Side-chain changes in an antibody Fv modelled against a bacterial tautomerase-like protein

The target was a bacterial protein containing a 4-oxalocrotonate tautomerase-like domain, and the sequence used may represent a single domain.

Target sequence: MPHISIKHFPKALTQEQKNYLSEMITITIQDVFQCDKSVISIATEAIEQSDWGILVYEPEIEKKQKNLVKKPNY

Starting Fv: VH: QVQLVQSGAEVKKPGASVKVSCKASGYDFNYYKMVWVRQAPGQGLEWMGDLYPNIGLIFYSENFKGRVTMTRDTSTSTVYMELSSLRSEDTAVYYCARGDLASHGIDHWGQGTLVTVSS VL: DIQMTQSPSSLSASVGDRVTITCQASQDIFNELSWYQQKPGKAPKLLIYYADDLADGVPSRFSGSGSGQDYTLTISSLQPEDFATYYCLQGLTRRRTFGQGTKLEIK

Structure prediction before any mutation:
């Protein structure tokens, strides 16, 4: 039952871009977790740049460093 | 308008190779997959493989493993399918087609390329 | 690989008839099924995707239904242009599988 939550600065994504994002992530998750695509969910959430520190950086990056499979250079 | 234009018919001897081209236009080549399907005379449709043009990821049918090679050129929005070690059973119409990444429906098809393998 | 079995392999019908064609998968495919129409000498044409969603420009007399392993294409009132061969395709797995086809002929 993998759930992927993607938080990002505001960006207008076309439906084609969303479809590509969903497909490529789904392929990778299926390979790694050996699961059916029917149990995978993917959500995007736009976070204003001024809120990034409080809503994303502190709670999910800084405080959960051990959970990061890829770390940012900031 | 979406268009997929394939190279022309070919006649080949057993043991030769054939390379069919498919030029895409009218859409963003990188945001759809390209599907190759063949149809022998009087027979049904047979899936050969899927290619994801943006990153070059390919999934081949096991029925063709080792004989089929799919490639793409993103600068010309063109895909290629090469089938080697041809046999008479490879006589078929070869289609390229566009696959939607959300529904996986094959929503646009090329005109088909007849490949005839005869001695 | 997932096996896709269509029934019947052929049928004859008259203009105005209601026709059903079935497709059975060897495992649950979670509505990842599409239907195609092919006329002689022509490339296939997408009719239905996600089991029951009508593709753009396809007449409303075509409909899809089913779930799990069992799927149905229905033509509610046959027209002369509907005589063709119909294929299902599963899109669940990376190695996609067509049904063997159903030929619909004029009676």
């Amino acid at each position: 039952m993998p759930h992927i939550s993607i938080k990002h600065f505001p960006k207008a994504l076309t439906q084609e871009q969303k479809n590509y994002l969903s497909e490529m992530i789904t392929i990778t998750i299926q390979d790694v977790f050996q699961c059916d695509k029917s149990v995978i969910s993917i959500a995007t959430e736009a976070i204003e740049q001024s809120d990034w520190g409080i809503l994303v950086y502190e709670p999910e990056i800084e405080k959960k460093q051990k959970n990061l499979v890829k770390k940012p250079n900031y | 308008q979406v268009q997929l234009v394939q190279s022309g018919a070919e006649v080949k001897k057993p043991g030769a190779s054939v390379k069919v081209s498919c030029k895409a236009s009218g859409y963003d080549f990188n945001y759809y997959k390209m599907v190759w399907v063949r149809q022998a005379p009087g027979q049904g449709l047979e899936w050969m493989g899927d290619l994801y043009p943006n990153i070059g990821l390919i999934f081949y049918s096991e029925n063709f493993k080792g004989r089929v090679t799919m490639t793409r050129d993103t600068s010309t929005s063109t895909v290629y399918m090469e089938l080697s070690s041809l046999r008479s059973e490879d006589t078929a119409v070869y289609y390229c087609a566009r696959g939607d990444l959300a529904s996986h429906g094959i929503d646009h098809w090329g005109q088909g390329t007849l490949v005839t393998v005869s001695s | 690989d997932i096996q896709m079995t269509q029934s019947p392999s052929s049928l004859s019908a008259s203009v105005g008839d209601r026709v059903t064609i079935t497709c059975q998968a060897s495992q649950d495919i979670f509505n990842e099924l599409s239907w195609y129409q092919q006329k002689p000498g022509k490339a296939p044409k997408l009719l239905i995707y996600y089991a029951d969603d009508l593709a753009d420009g396809v007449p409303s007399r075509f409909s899809g239904s089913g779930s799990g392993q069992d799927y149905t294409l229905t033509i509610s009132s046959l027209q002369p242009e509907d005589f063709a061969t119909y294929y299902c395709l599963q899109g669940l797995t990376r190695r996609r599988t067509f049904g063997q086809g159903t030929k619909l002929e004029i009676k």

The site comprised helical target residues E16, Q17, N19, Y20, E23, M24, I27, Q30, D31, K37 and S38, together with D36 in a loop. All structures and outcomes described here were predicted by computation, and none was measured. Numbering is sequential along each chain, and antibody residues are marked VH or VL. Each mutant was compared with the parent sequence, meaning the best design up to that point.

VH Y31Q was computed to be strongly unfavorable. In CDR-H1, the tyrosine had rested against target E16, Q17 and Y20, and the mutant could not be placed reliably on the target. Glutamine probably lacked the broad, rigid surface needed to cover these residues.

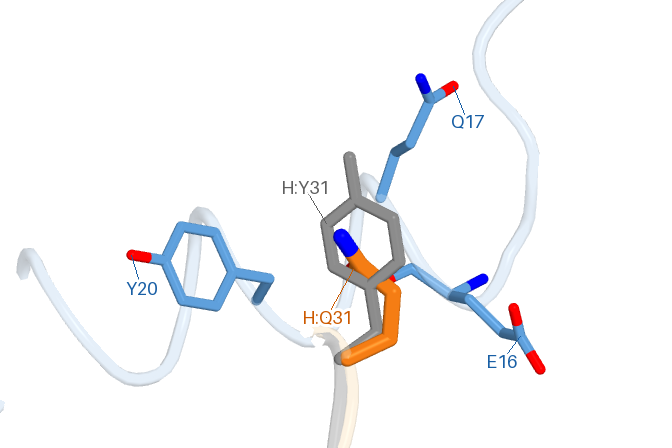
VH Y31Q laid onto the parent pose beside target E16, Q17 and Y20, with the old side chain gray, the new one orange and target residues blue. Here and below, any dashes link polar atoms that lie close in one sampled model; a bond that most other predictions lack is treated as absent in the text.

The pair VH D100Y and VL L92V scored far below the parent sequence. VH D100 in CDR-H3 had only grazed target N19, while VL L92 in CDR-L3 had lain against target K37. No dependable binding mode emerged, and the effects of the bulky tyrosine and the shorter valine could not be separated.

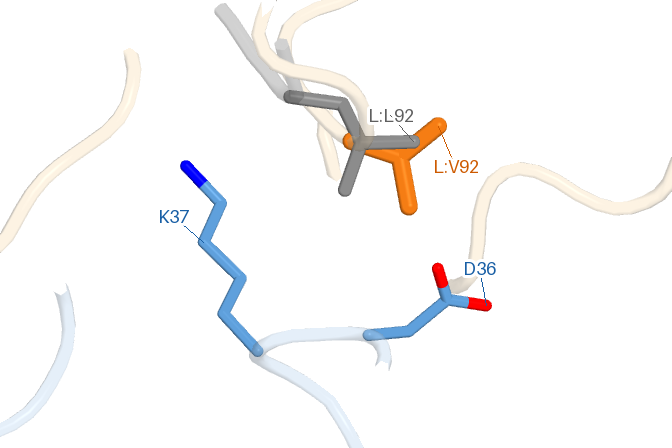
VL L92V with target D36 and K37.

With VH A102V, the Fv was expected to be a much weaker binder. This CDR-H3 alanine had sat against target N19. The mutant's pose was uncertain, but there may have been too little room for a larger side chain.

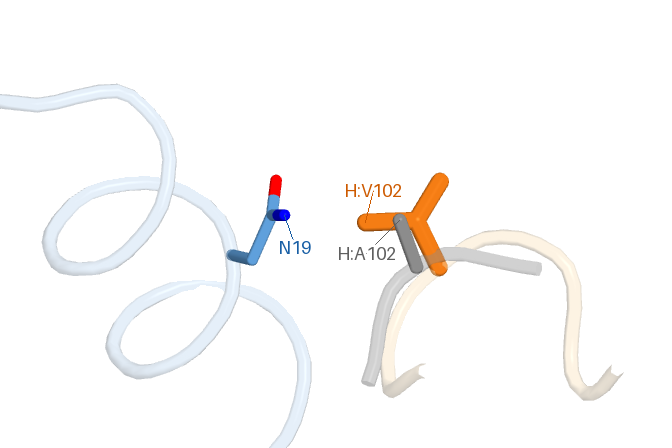
VH A102V with target N19.

VH F59L combined with VL R94Y came out behind in the prediction, without a reliable pose. VH F59 in CDR-H2 had packed against target I27, and VL R94 in CDR-L3 had formed a hydrogen bond to the I27 backbone and a salt bridge with target D31. Either the smaller hydrophobic side chain or the missing positive charge could have been responsible.

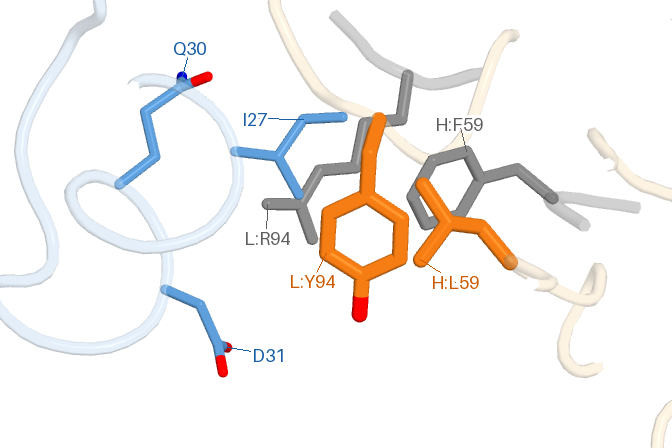
VL R94Y and VH F59L with target I27, Q30 and D31.

VL L92Y scored far above the parent sequence. Leucine had contacted only target K37, whereas tyrosine packed against both D36 and K37, hydrogen-bonded to D36 and made a backbone hydrogen bond with K37. A ring tipped with a hydroxyl appeared well suited to this polar patch, outweighing the loss of packing by VL E32 and of a backbone hydrogen bond from VL G91, both to K37. The change was carried forward.

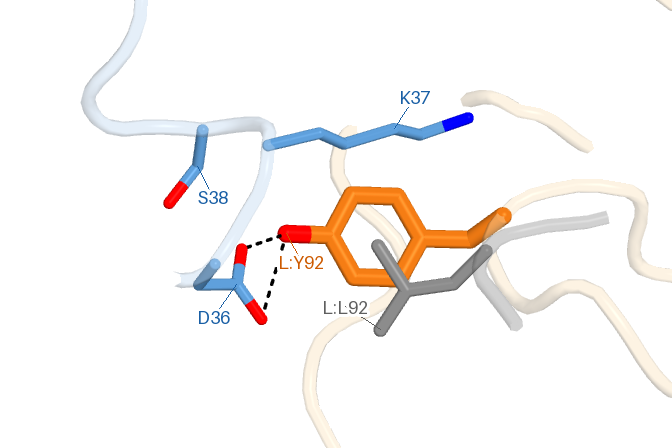
VL L92Y with target D36, K37 and S38.

Together, VH Y32H and VH A102L were computed to be unfavorable. Histidine in CDR-H1 still touched target E16 but lacked the tyrosine's hydrogen bond to it, and leucine made less contact with target N19 than alanine had. Either loss might have mattered.

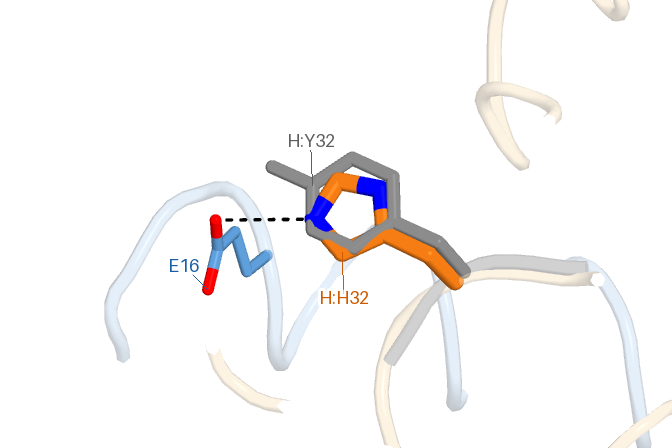
VH Y32H with target E16.

VH Y31K came out far behind in the prediction and gave no trustworthy model of the complex. Lysine could in principle have paired with target E16, but the result, like that for glutamine, suggested that the ring's packing across E16, Q17 and Y20 mattered more.

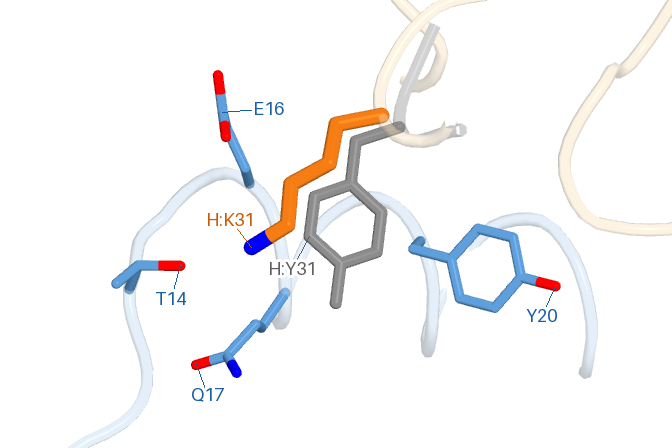
VH Y31K laid onto the parent pose beside target T14, E16, Q17 and Y20.

The mutant carrying VH Y52H and VH L101I was expected to be a much weaker binder. VH Y52 in CDR-H2 had hydrogen-bonded to target E23 within a hydrophobic stretch including M24 and I27, and VH L101 in CDR-H3 had covered target N19, Y20 and E23. Both changes reshaped the middle of the interface, but with the pose unresolved, neither could be singled out.

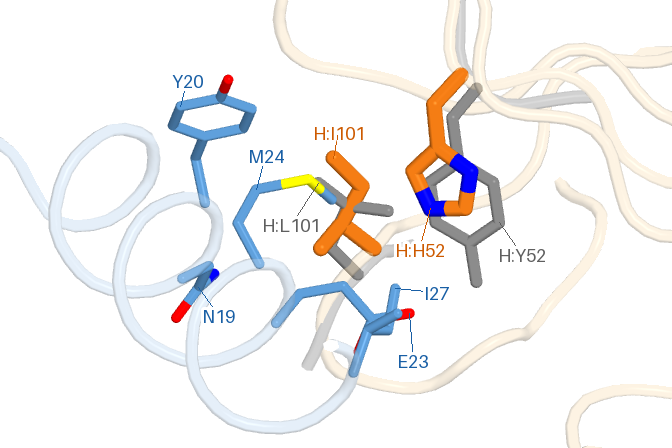
VH Y52H and VH L101I with target N19, Y20, E23, M24 and I27.

VH I55N was computed to be favorable and entered the parent sequence. Both isoleucine and asparagine at this CDR-H2 position only brushed target Y20 and M24, and VH A102 lost its packing against target N19. The contacts did not explain the gain.

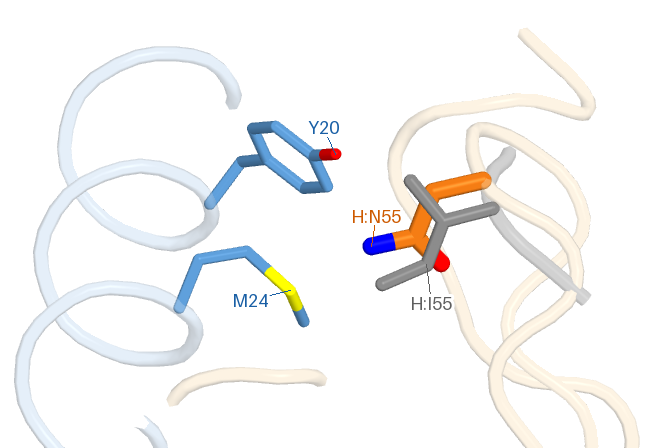
VH I55N with target Y20 and M24.

VH N54L with VH G105A came out ahead in the prediction, and both were retained. Leucine in CDR-H2 gave up the asparagine's hydrogen bond to target Y20 but kept the packing, a reasonable role for a nonpolar side chain beside an aromatic ring. Position 105 in CDR-H3 had no persistent target contact before or after, although alanine may have stiffened the loop. A salt bridge also appeared between VH K33 and target E23. Neither change could be credited alone.

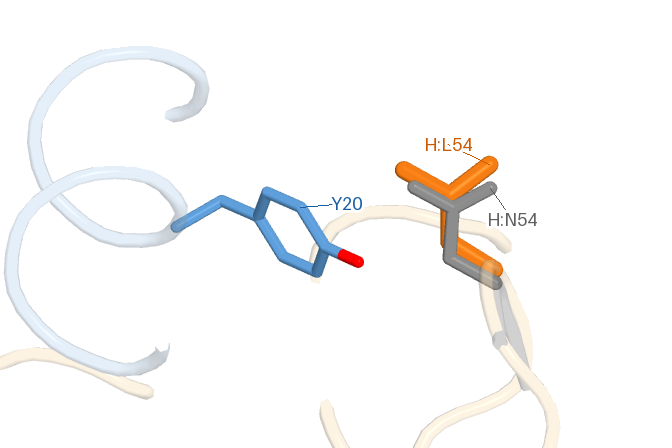
VH N54L with target Y20.

VL F30H scored about level with the parent sequence and was not adopted at this step. In CDR-L1, histidine lay against target S38 as phenylalanine had, suggesting that either ring served.

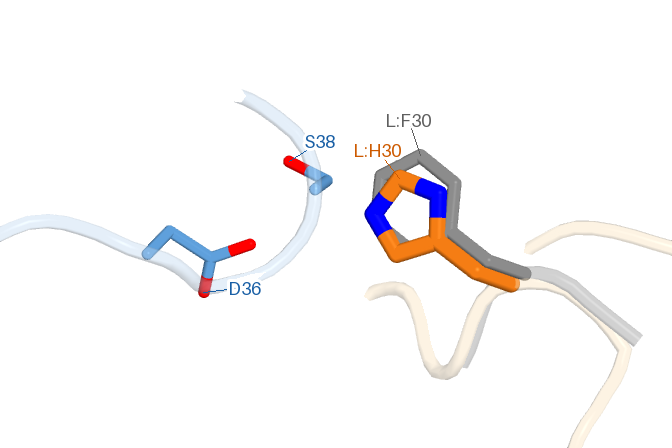
VL F30H with target D36 and S38.

When VL F30H was joined by VL R96L, the mutant was expected to be a stronger binder, and it became the parent sequence. The histidine again touched target S38. Since it had been neutral alone, the gain pointed to R96L, at least in this combination. Neither residue at that CDR-L3 position contacted the target consistently, so the effect was presumably indirect. VH L57 gained packing against target M24, while the salt bridge from VH K33 to target E23 disappeared.

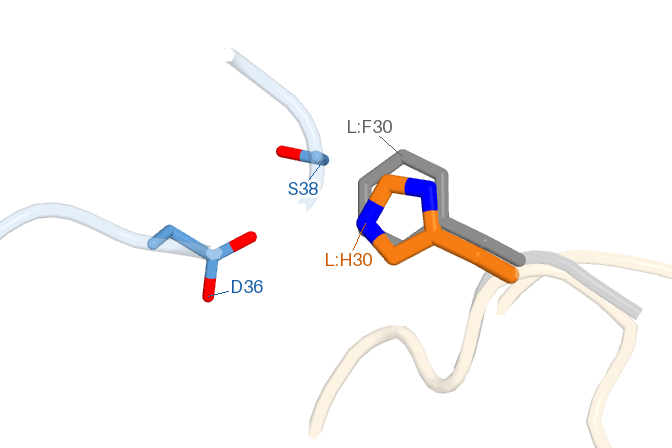
VL F30H with target D36 and S38.

VH Y32R plus VH N55F scored far below the parent sequence. Arginine formed a salt bridge with target E16 in place of the tyrosine's hydrogen bond and packing. Phenylalanine packed against target Y20, replacing a hydrogen bond that VH N55 had by then acquired. VH Y31 no longer packed against E16, and VH D28 was no longer close to that like-charged residue. The new charge pair evidently did not compensate for the combined disturbance.

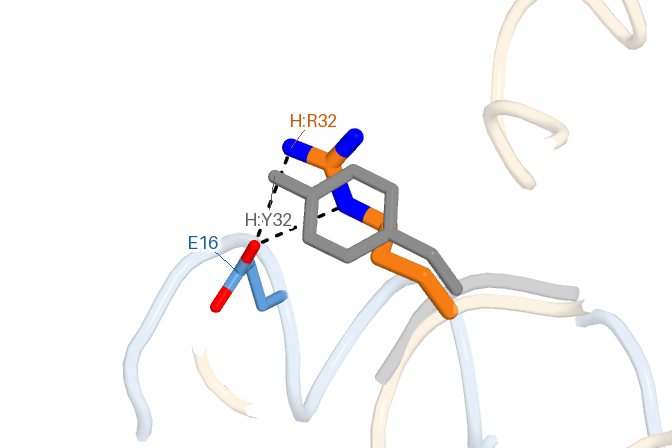
VH Y32R with target E16.

VH Y52A was computed to be highly unfavorable. The tyrosine's hydrogen bond to target E23 and its packing against E23 and M24 gave way to a marginal contact with M24. VH N55 gained packing against M24, but VL H30 lost its contact with target S38. This single change suggested that the tyrosine anchored the interface.

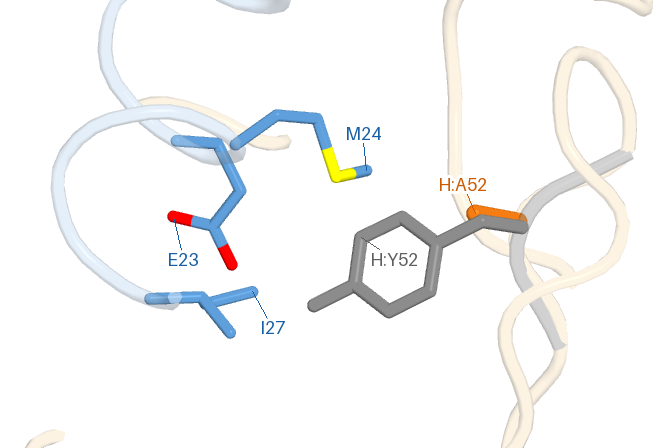
VH Y52A with target E23, M24 and I27.

The combination of VH Y32F and VH Y52H came out behind in the prediction. Phenylalanine still packed against target E16 and histidine against target M24, but the hydrogen bonds to E16 and E23 were gone, as was the packing of position 52 against E23. Rings without the tyrosine hydroxyl seemed insufficient, though each position's share was unknown.

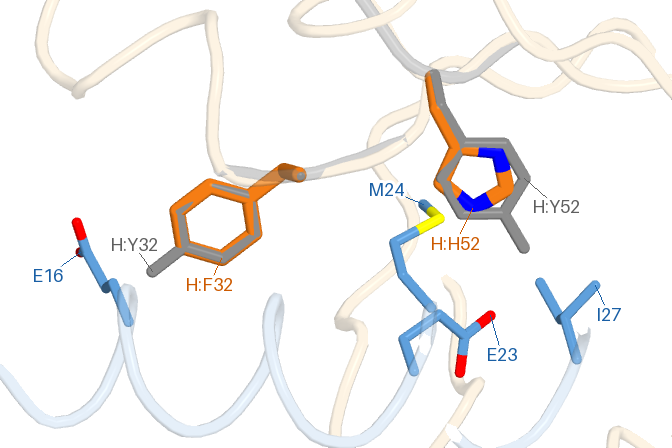
VH Y52H and VH Y32F with target E16, E23, M24 and I27.

VL Y92E was expected to be a weaker binder. Glutamate kept the packing and backbone hydrogen bond with target K37, but lost the tyrosine's contacts with D36 and a hydrogen bond to the S38 backbone. It also put a negative charge beside D36, which was probably repulsive. VL G91 regained its backbone hydrogen bond to K37, while VH H104 lost packing against target E23.

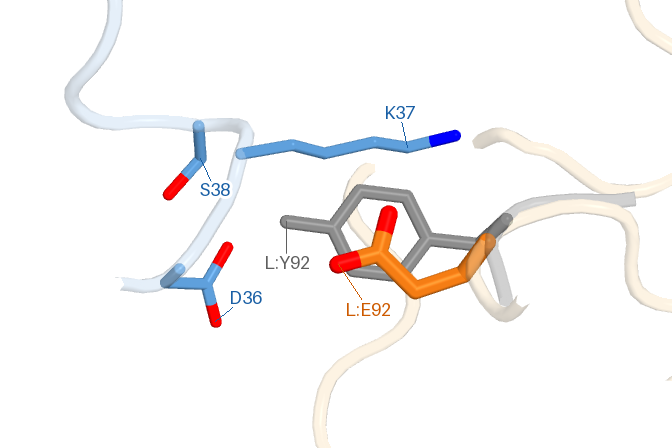
VL Y92E with target D36, K37 and S38.

The best design carried VH N54L, I55N and G105A and VL F30H, L92Y and R96L. It scored far above the starting Fv, and its interface was predicted with confidence.

Final Fv: VH: QVQLVQSGAEVKKPGASVKVSCKASGYDFNYYKMVWVRQAPGQGLEWMGDLYPLNGLIFYSENFKGRVTMTRDTSTSTVYMELSSLRSEDTAVYYCARGDLASHAIDHWGQGTLVTVSS VL: DIQMTQSPSSLSASVGDRVTITCQASQDIHNELSWYQQKPGKAPKLLIYYADDLADGVPSRFSGSGSGQDYTLTISSLQPEDFATYYCLQGYTRRLTFGQGTKLEIK

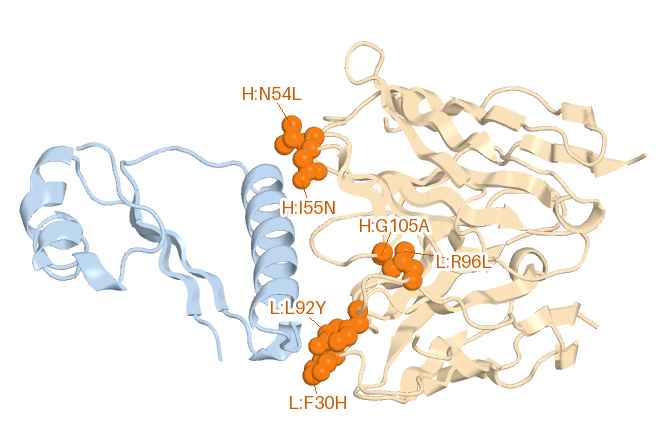
The whole final complex, with the target pale blue, the Fv pale orange and side chains differing from the start as orange spheres.

Overall, the predictions favored tyrosines that combined packing with hydrogen bonds to the target's acidic residues: VL Y92 at D36, VH Y52 at E23 and, on evidence from paired changes only, VH Y32 at E16. They also favored the ring of VH Y31 across target E16, Q17 and Y20. Nonpolar VH L54, L57, F59 and L101 covered target Y20, M24 and I27, with hydrogen bonds from VH N55 to Y20 and VH H104 to E23. Salt bridges joined VL R94 to target D31 and VL E32 to target K37. Either ring tested was tolerated at VL 30, and leucine was preferred to arginine at VL 96 alongside H30. The predictions disfavored flexible polar side chains at VH 31, truncation at VH 52, side chains larger than alanine at VH 102, and a negative charge at VL 92 next to target D36.